# Designing a minibinder against serine O-acetyltransferase

This site on bacterial serine O-acetyltransferase mixes exposed nonpolar side chains with charged ones, many of them arginines and lysines. A binder must cover the greasy patches without stripping water from charges that it cannot pair. The starting design is a three-helix minibinder of 65 residues.

Target sequence: MILSLSEDKLIEYIVKQLNNFFPDKQIELTEDIKESFKLSLSRLEYCFGFIKNSAYNKEGIVTFDHLHTDQYLQFIYFWANTHWRMGYDENFSKKLGNLHRYLSGMFLSYKCALPDIFFIFHSVGTVIGNATYDNFLVISQSVTINTGDIIENIRRPILGKGLYLGTHAKIIGNQTVGDYVSIGVEATSYNNDVPSNSTIIRNEGKDIQRKRKSSSCYAQRFFNVDIQEYNYTKDMYIQKLLNRK

Starting binder sequence: GKIFTEEEQHEIRKRARKLAKKYGMLDKVIEITEDLDELLEGEPSKEVVEEAFKALEEYLKKNSQ

A model of the two together, with the target as the first chain:
Amino acid sequence: MILSLSEDKLIEYIVKQLNNFFPDKQIELTEDIKESFKLSLSRLEYCFGFIKNSAYNKEGIVTFDHLHTDQYLQFIYFWANTHWRMGYDENFSKKLGNLHRYLSGMFLSYKCALPDIFFIFHSVGTVIGNATYDNFLVISQSVTINTGDIIENIRRPILGKGLYLGTHAKIIGNQTVGDYVSIGVEATSYNNDVPSNSTIIRNEGKDIQRKRKSSSCYAQRFFNVDIQEYNYTKDMYIQKLLNRK
Amino acid sequence: GKIFTEEEQHEIRKRARKLAKKYGMLDKVIEITEDLDELLEGEPSKEVVEEAFKALEEYLKKNSQ
Repeated sequence: MILSLSEDKLIEYIVKQLNNFFPDKQIELTEDIKESFKLSLSRLEYCFGFIKNSAYNKEGIVTFDHLHTDQYLQFIYFWANTHWRMGYDENFSKKLGNLHRYLSGMFLSYKCALPDIFFIFHSVGTVIGNATYDNFLVISQSVTINTGDIIENIRRPILGKGLYLGTHAKIIGNQTVGDYVSIGVEATSYNNDVPSNSTIIRNEGKDIQRKRKSSSCYAQRFFNVDIQEYNYTKDMYIQKLLNRK
Repeated sequence: GKIFTEEEQHEIRKRARKLAKKYGMLDKVIEITEDLDELLEGEPSKEVVEEAFKALEEYLKKNSQ
């Protein structure tokens, strides 16, 4: 991965921003912060490796430019979330989360479990609630995804692989949205399940849902792998090992 | 209604990190804590949580060698 600042300079750069925005207590560069930073950078490199955009990935080499706002904001989320998941000092994650809010004009909690592979761009006005997310998520500006209820131990809405949300698109409710769904400009999915391979288009004040004949969805345009053929498996063990009740 | 407070959940994440680090598998901590959070949403007994950590330690032992 090519960085526009070395790791040490990038940590210093972000810590200076945090101390500037939140001058209540100077952040000391602990080993905890360095550990979560390194893991966050690995998460970013993995994610950016799938993005079909020469600013993110050029000739198989991932690039992170600290002056590229969308890239920087994705890193700040990864670091805030990673630090919190590692059980380190939550105030550091809160400061990163608040920095993210101030710089992006969007809402995204550092506790929100975004998938490993996602692409958020132009972010302004977007609200990302807690939900069950899957990989190859694409979100543009002014999007709303609500925090739904927990039903059968699953945070709602349940959102499938390869979800695309166009400008001002909304998902509101407790529904299940299938794989490879595309929600167009100003369209809303409201409290109704959406089958896989559907497109929702706002037309003349109505949301029109149609199942696509083509296998290609809008999210595919943003990724350099065939998202329908890509076999993604986590080695997750606690619930699998316990034979979840 | 949560059986585990936010503070208790934070301690569970801390415990998971320390265990992953003990076996040189800190790179798995995101997956581990996501799975623990899913378990906790089911409001398990303290005994189920202890069984989960026993299973986690056995996994880490096997995969650290």

Every verdict on binding, like every structure, comes from computation rather than measurement. Target residues are always marked as such, and all others belong to the binder. Each variant is made from the current lead, initially the starting design.

1. The first variant combines R17->V and D35->Y. On helix 1, R17 hydrogen-bonds to the backbone of target M86 and lies against target M86 and Y88. On helix 2, D35 touches target M236 and I238 and bonds to the latter's backbone. With both edits in place, the target is predicted to be engaged worse than by the current lead. V17 retains only target M86, while Y35 meets target I238, L241 and L242. The added nonpolar contact probably fails to repay the lost backbone bonds.

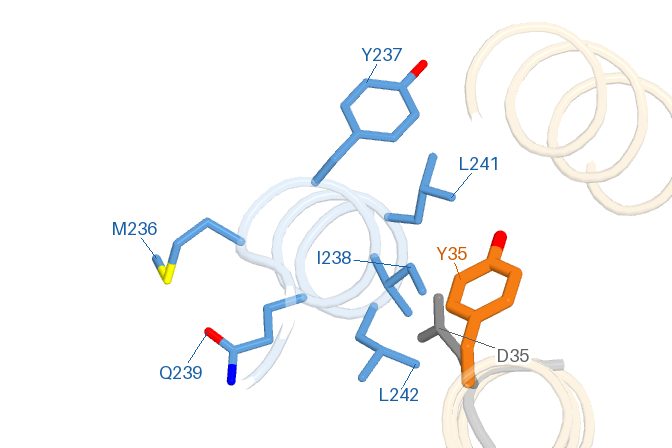
D35->Y is shown with the old side chain gray, the new one orange, and target residues including I238, L241 and L242 blue. Here and below, any dashes link polar atoms that lie close in one sampled model; only those that persist from model to model count as bonds in the text.

2. Next come L26->F and L36->I, both on helix 2, where L26 rests on target M86 and L36 on target I238. With these edits, the binder is expected to bind less tightly. I36 keeps its partner, but F26 moves to target E35 and L39, and I30 loses target T82 and R85. The larger ring may disturb nearby packing, although neither edit is tested alone.

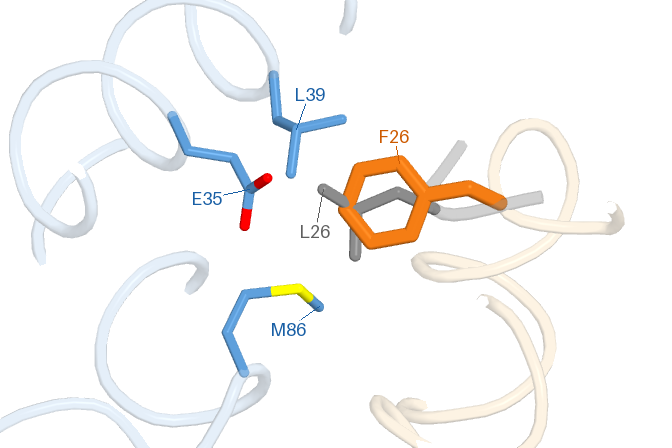
L26->F is shown beside target E35, L39 and M86.

3. L26->G removes the side chain touching target M86, and L39->R replaces a helix 2 leucine lying against target Q239. Put simply, the pair is predicted to make this binder stick far less tightly. No reliable bound arrangement emerges. Glycine may cost both packing and helix stability, and the arginine could also contribute.

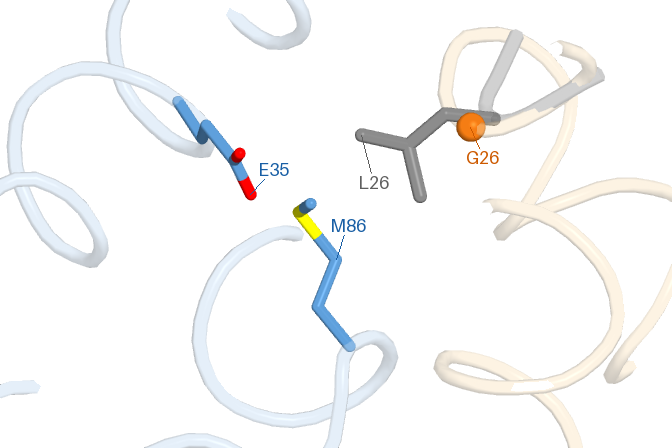
L26->G is laid onto the earlier pose beside target E35 and M86.

4. E41->M and G42->K alter the end of helix 2. E41 only grazes target I150, N153 and R155, and G42 only grazes target N153. The computed call is far better, and this variant becomes the current lead. M41 settles against target N153, while K42 makes only glancing contacts. Elsewhere, R13 gains a hydrogen bond to the backbone of target W84, D35 gains one to target Q239, and E43 forms a salt bridge with target R244. Methionine may fit this target loop better, and replacing glycine may steady the helix, but the credit cannot be divided.

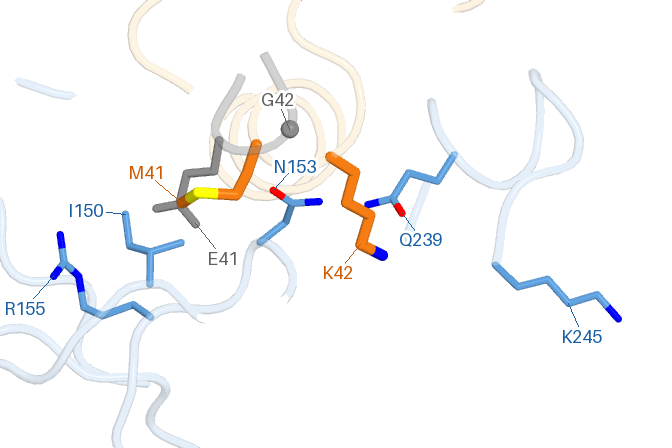
E41->M and G42->K are shown with target I150, N153, R155, Q239 and K245.

5. R17->E and E43->R reverse two charges. R17 contacts target M86 and Y88, and E43, in the loop after helix 2, pairs with target R244. The edits make predicted binding much weaker, leaving no dependable placement of the binder. Glutamate cannot replace arginine as a hydrogen-bond donor, and the new arginine might repel target R244, though neither effect is isolated.

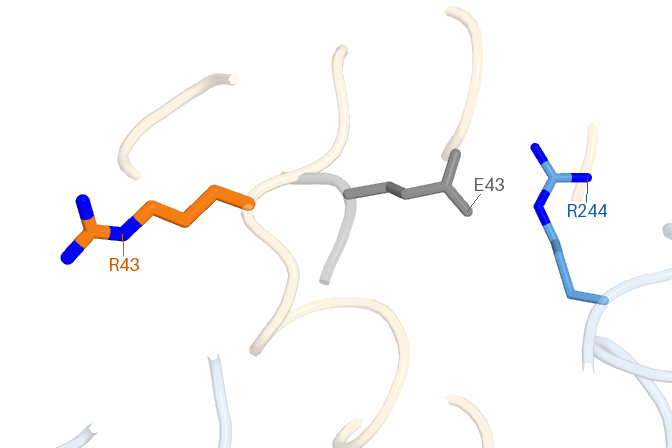
E43->R is laid onto the earlier pose near target R244.

6. E31->V and L36->F both lie on helix 2. In the current lead, E31 touches and hydrogen-bonds to target Y237, and L36 sits against target I238. In the prediction, the pair likely makes a far looser binder, and its position is uncertain. Either the lost hydrogen bond or crowding by phenylalanine could be responsible.

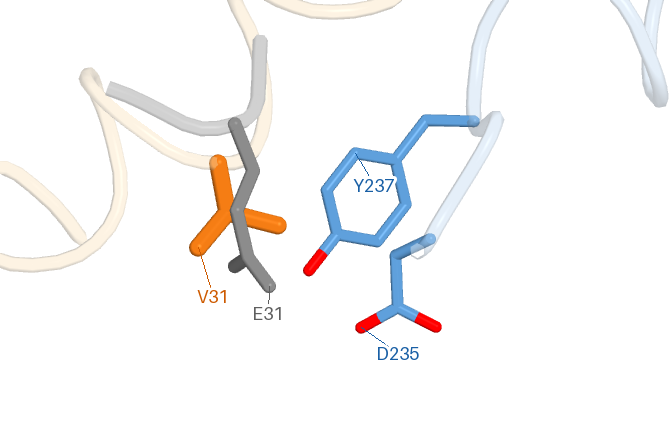
E31->V is laid onto the earlier pose near target D235 and Y237.

7. E31->T alone replaces the glutamate bonded to target Y237 with a short, neutral side chain. With it in place, the modelled target is engaged about as well as by the current lead, which is retained. T31 only brushes target D235, and H10 loses its bond to the backbone of target G87. The bond to target Y237 seems dispensable.

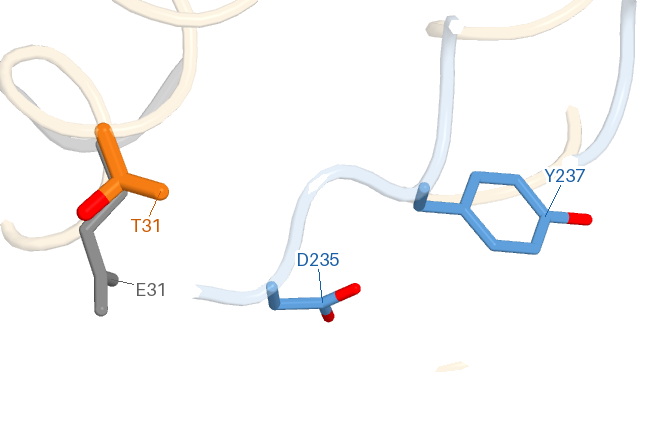
E31->T is shown beside target D235 and Y237.

8. E31->V, now alone, replaces the same partner of target Y237. With this edit, the binder is expected to bind about as tightly, so the current lead stands. V31 makes only faint contact with target K234. Because valine is tolerated, the large loss in variant 6 points to L36->F, alone or in combination, perhaps because a ring fits poorly beside target I238.

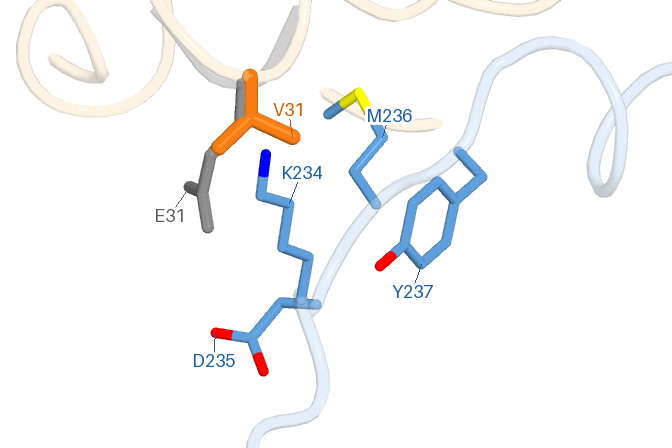
E31->V is shown with target K234, D235, M236 and Y237.

9. R13->V shortens a helix 1 arginine that lies along target W84 and R85 and bonds to the backbone of target W84. Put simply, the edit is predicted to make the binder stick far less tightly. No trustworthy complex results. Valine has neither the reach nor the side-chain donors of arginine, so this single edit suggests that R13 is an anchor.

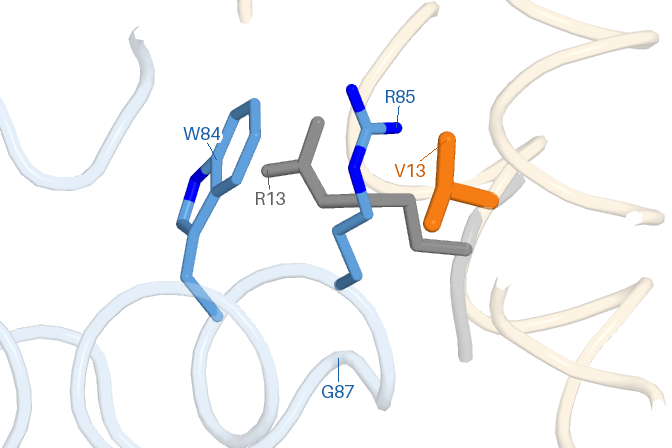
R13->V is shown with target W84, R85 and G87.

10. D37->E lengthens the helix 2 acid paired with target R85, and E43->K reverses the charge paired with target R244. The computed call is better, and both edits pass into the current lead. E37 keeps the salt bridge, while K43 has no steady partner. M41 gains target I154 and K42 settles on target N153, although D35 loses its bonds to target Q239. The longer acid may let the helix sit more comfortably. The bridge to target R244 appears unnecessary, which shifts suspicion in variant 5 toward R17->E.

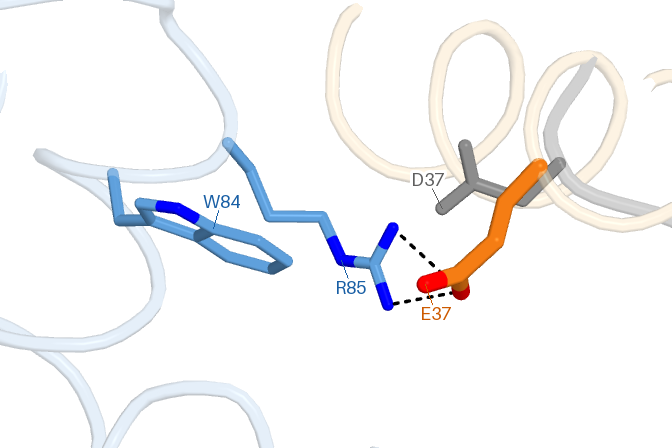
D37->E is shown beside target W84 and R85.

11. K14->R changes a helix 1 residue that skims target M86 and G87. I30->N changes a helix 2 residue nestled among target L39, R43, T82 and R85. Together they make predicted binding much weaker, with no well-defined complex. The likelier cause is asparagine, which puts a polar amide where isoleucine supplies nonpolar packing, but K14->R is not excluded.

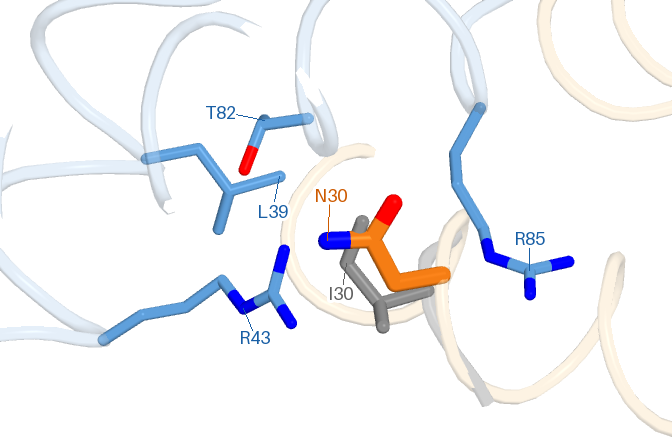
I30->N is laid onto the earlier pose among target L39, R43, T82 and R85.

12. E31->T returns, now in a lead where E31 only grazes target K234 and D235. In the prediction, it likely makes a tighter binder, and the variant becomes the current lead. T31 rests against target K234, and E34 no longer sits close to the like charge of target D116. Relief of that repulsion may explain the gain. The same edit makes little difference in variant 7, so its value seems to depend on the surrounding sequence.

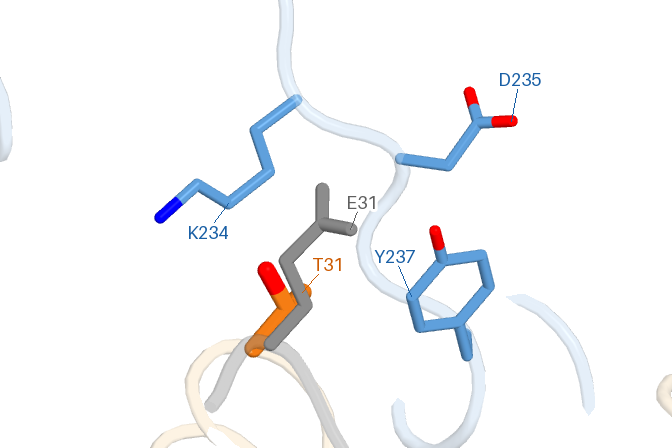
E31->T is shown with target K234, D235 and Y237.

13. I30->Q and T33->D alter neighboring turns of helix 2. I30 contacts target L39, R43, T82 and R85, and T33 also touches target R85. With both in place, the target is predicted to be engaged far worse than by the current lead. The binder finds no convincing placement. As in variant 11, an amide may suit position 30 poorly, although aspartate could also weaken the helix.

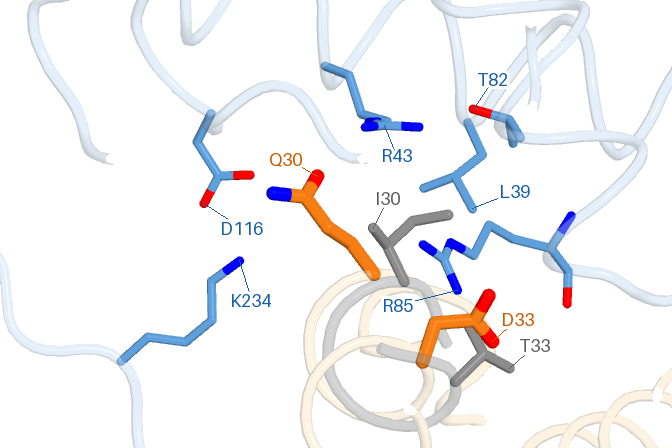
I30->Q and T33->D are laid onto the earlier pose near target L39, R43, T82, R85 and D116.

14. L26->R replaces a leucine now touching target E35 and M86, and E51->R changes a helix 3 residue that just reaches target L242. With these edits, the binder is expected to bind much less tightly. R26 forms a salt bridge with target E35 but leaves target M86, while R51 stays peripheral. An exposed ion pair is probably a poor exchange for nonpolar contact, and extra positive charge may also be unwelcome.

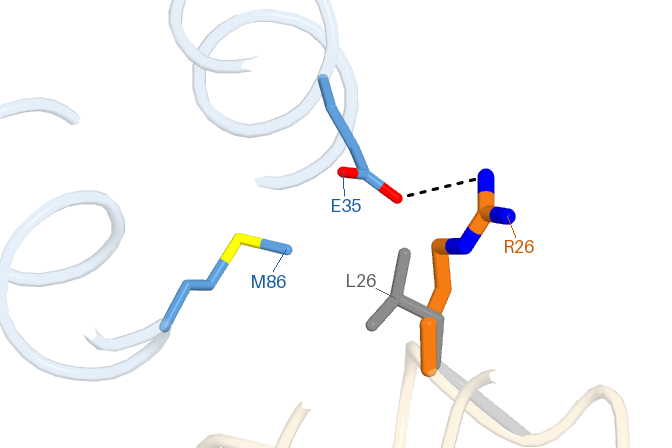
L26->R is shown beside target E35 and M86.

15. R17->I replaces the arginine that touches target Y88 and bonds to the backbone of target M86. T33->W enlarges a residue lying against target R85. Put simply, the modelled binder sticks far less tightly. It shifts on the target, with I17 touching target L39 and M86, and W33 meeting target R43 and bonding to target D116. E6 loses its salt bridge to target K111, and R13 its bond to target W84. Tryptophan's bulk, the missing arginine, or both may displace helix 1.

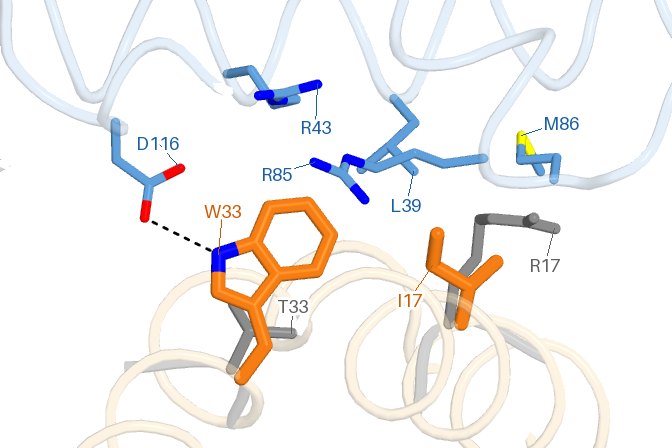
R17->I and T33->W are shown near target L39, R43, R85, M86 and D116, with the old binder laid onto the new pose.

16. E37->D and M41->E restore two starting residues. E37 now forms salt bridges with target R85 and R155, and M41 lies against target I150 and R155. The computed call is far worse, with no reliable bound structure. Aspartate may be too short to reach both arginines, and glutamate may forfeit methionine's packing. The starting design docks with both residues, however, so context probably matters too.

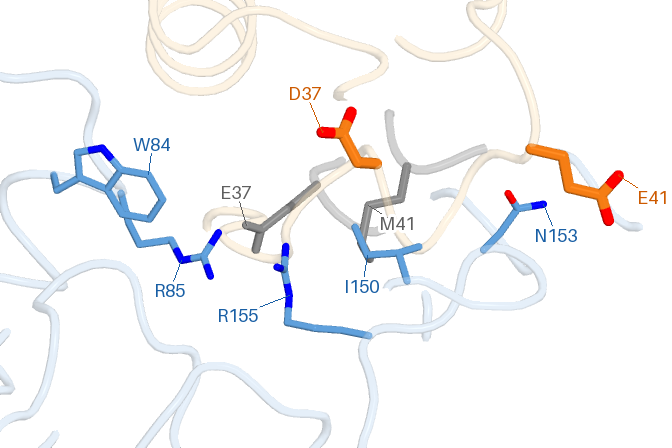
M41->E and E37->D are laid onto the earlier pose near target W84, R85, I150, N153 and R155.

The best design overall is variant 12, which carries E31->T, D37->E, E41->M, G42->K and E43->K. It is predicted to bind far better than the starting design, and its interface is modelled with confidence.

Final binder sequence: GKIFTEEEQHEIRKRARKLAKKYGMLDKVITITEDLEELLMKKPSKEVVEEAFKALEEYLKKNSQ

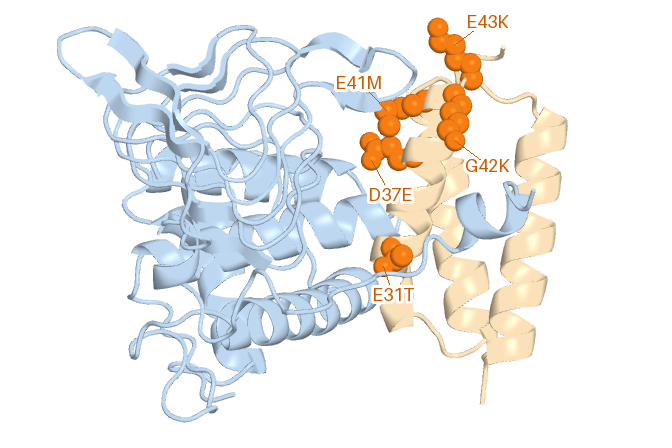
The whole final complex is shown with the target pale blue, the binder pale orange, and side chains that differ from the start as orange spheres.

The predictions favor a binder that holds the target stretch from W84 to Y88 with two helices. On helix 1, they favor arginines at positions 13 and 17, which combine packing with hydrogen bonds to the target backbone, though only R13 is tested alone. On helix 2, they favor aliphatic side chains: L26 against target M86, I30 among target L39, R43, T82 and R85, and L36 against target I238. The evidence for these comes from paired edits.

The favored design also places acids where they have partners, with E34 at target K234, D35 at the backbone of target Y237 and I238, and E37 between target R85 and R155. Methionine and lysine at positions 41 and 42 together suit the target surface around N153. Position 31 is more forgiving, with threonine preferred in the final context. The predictions argue against shortening the anchoring arginines, putting amides at position 30, giving up leucine at position 26, or crowding the contact face of helix 2 with aromatic rings, even when such edits create new contacts.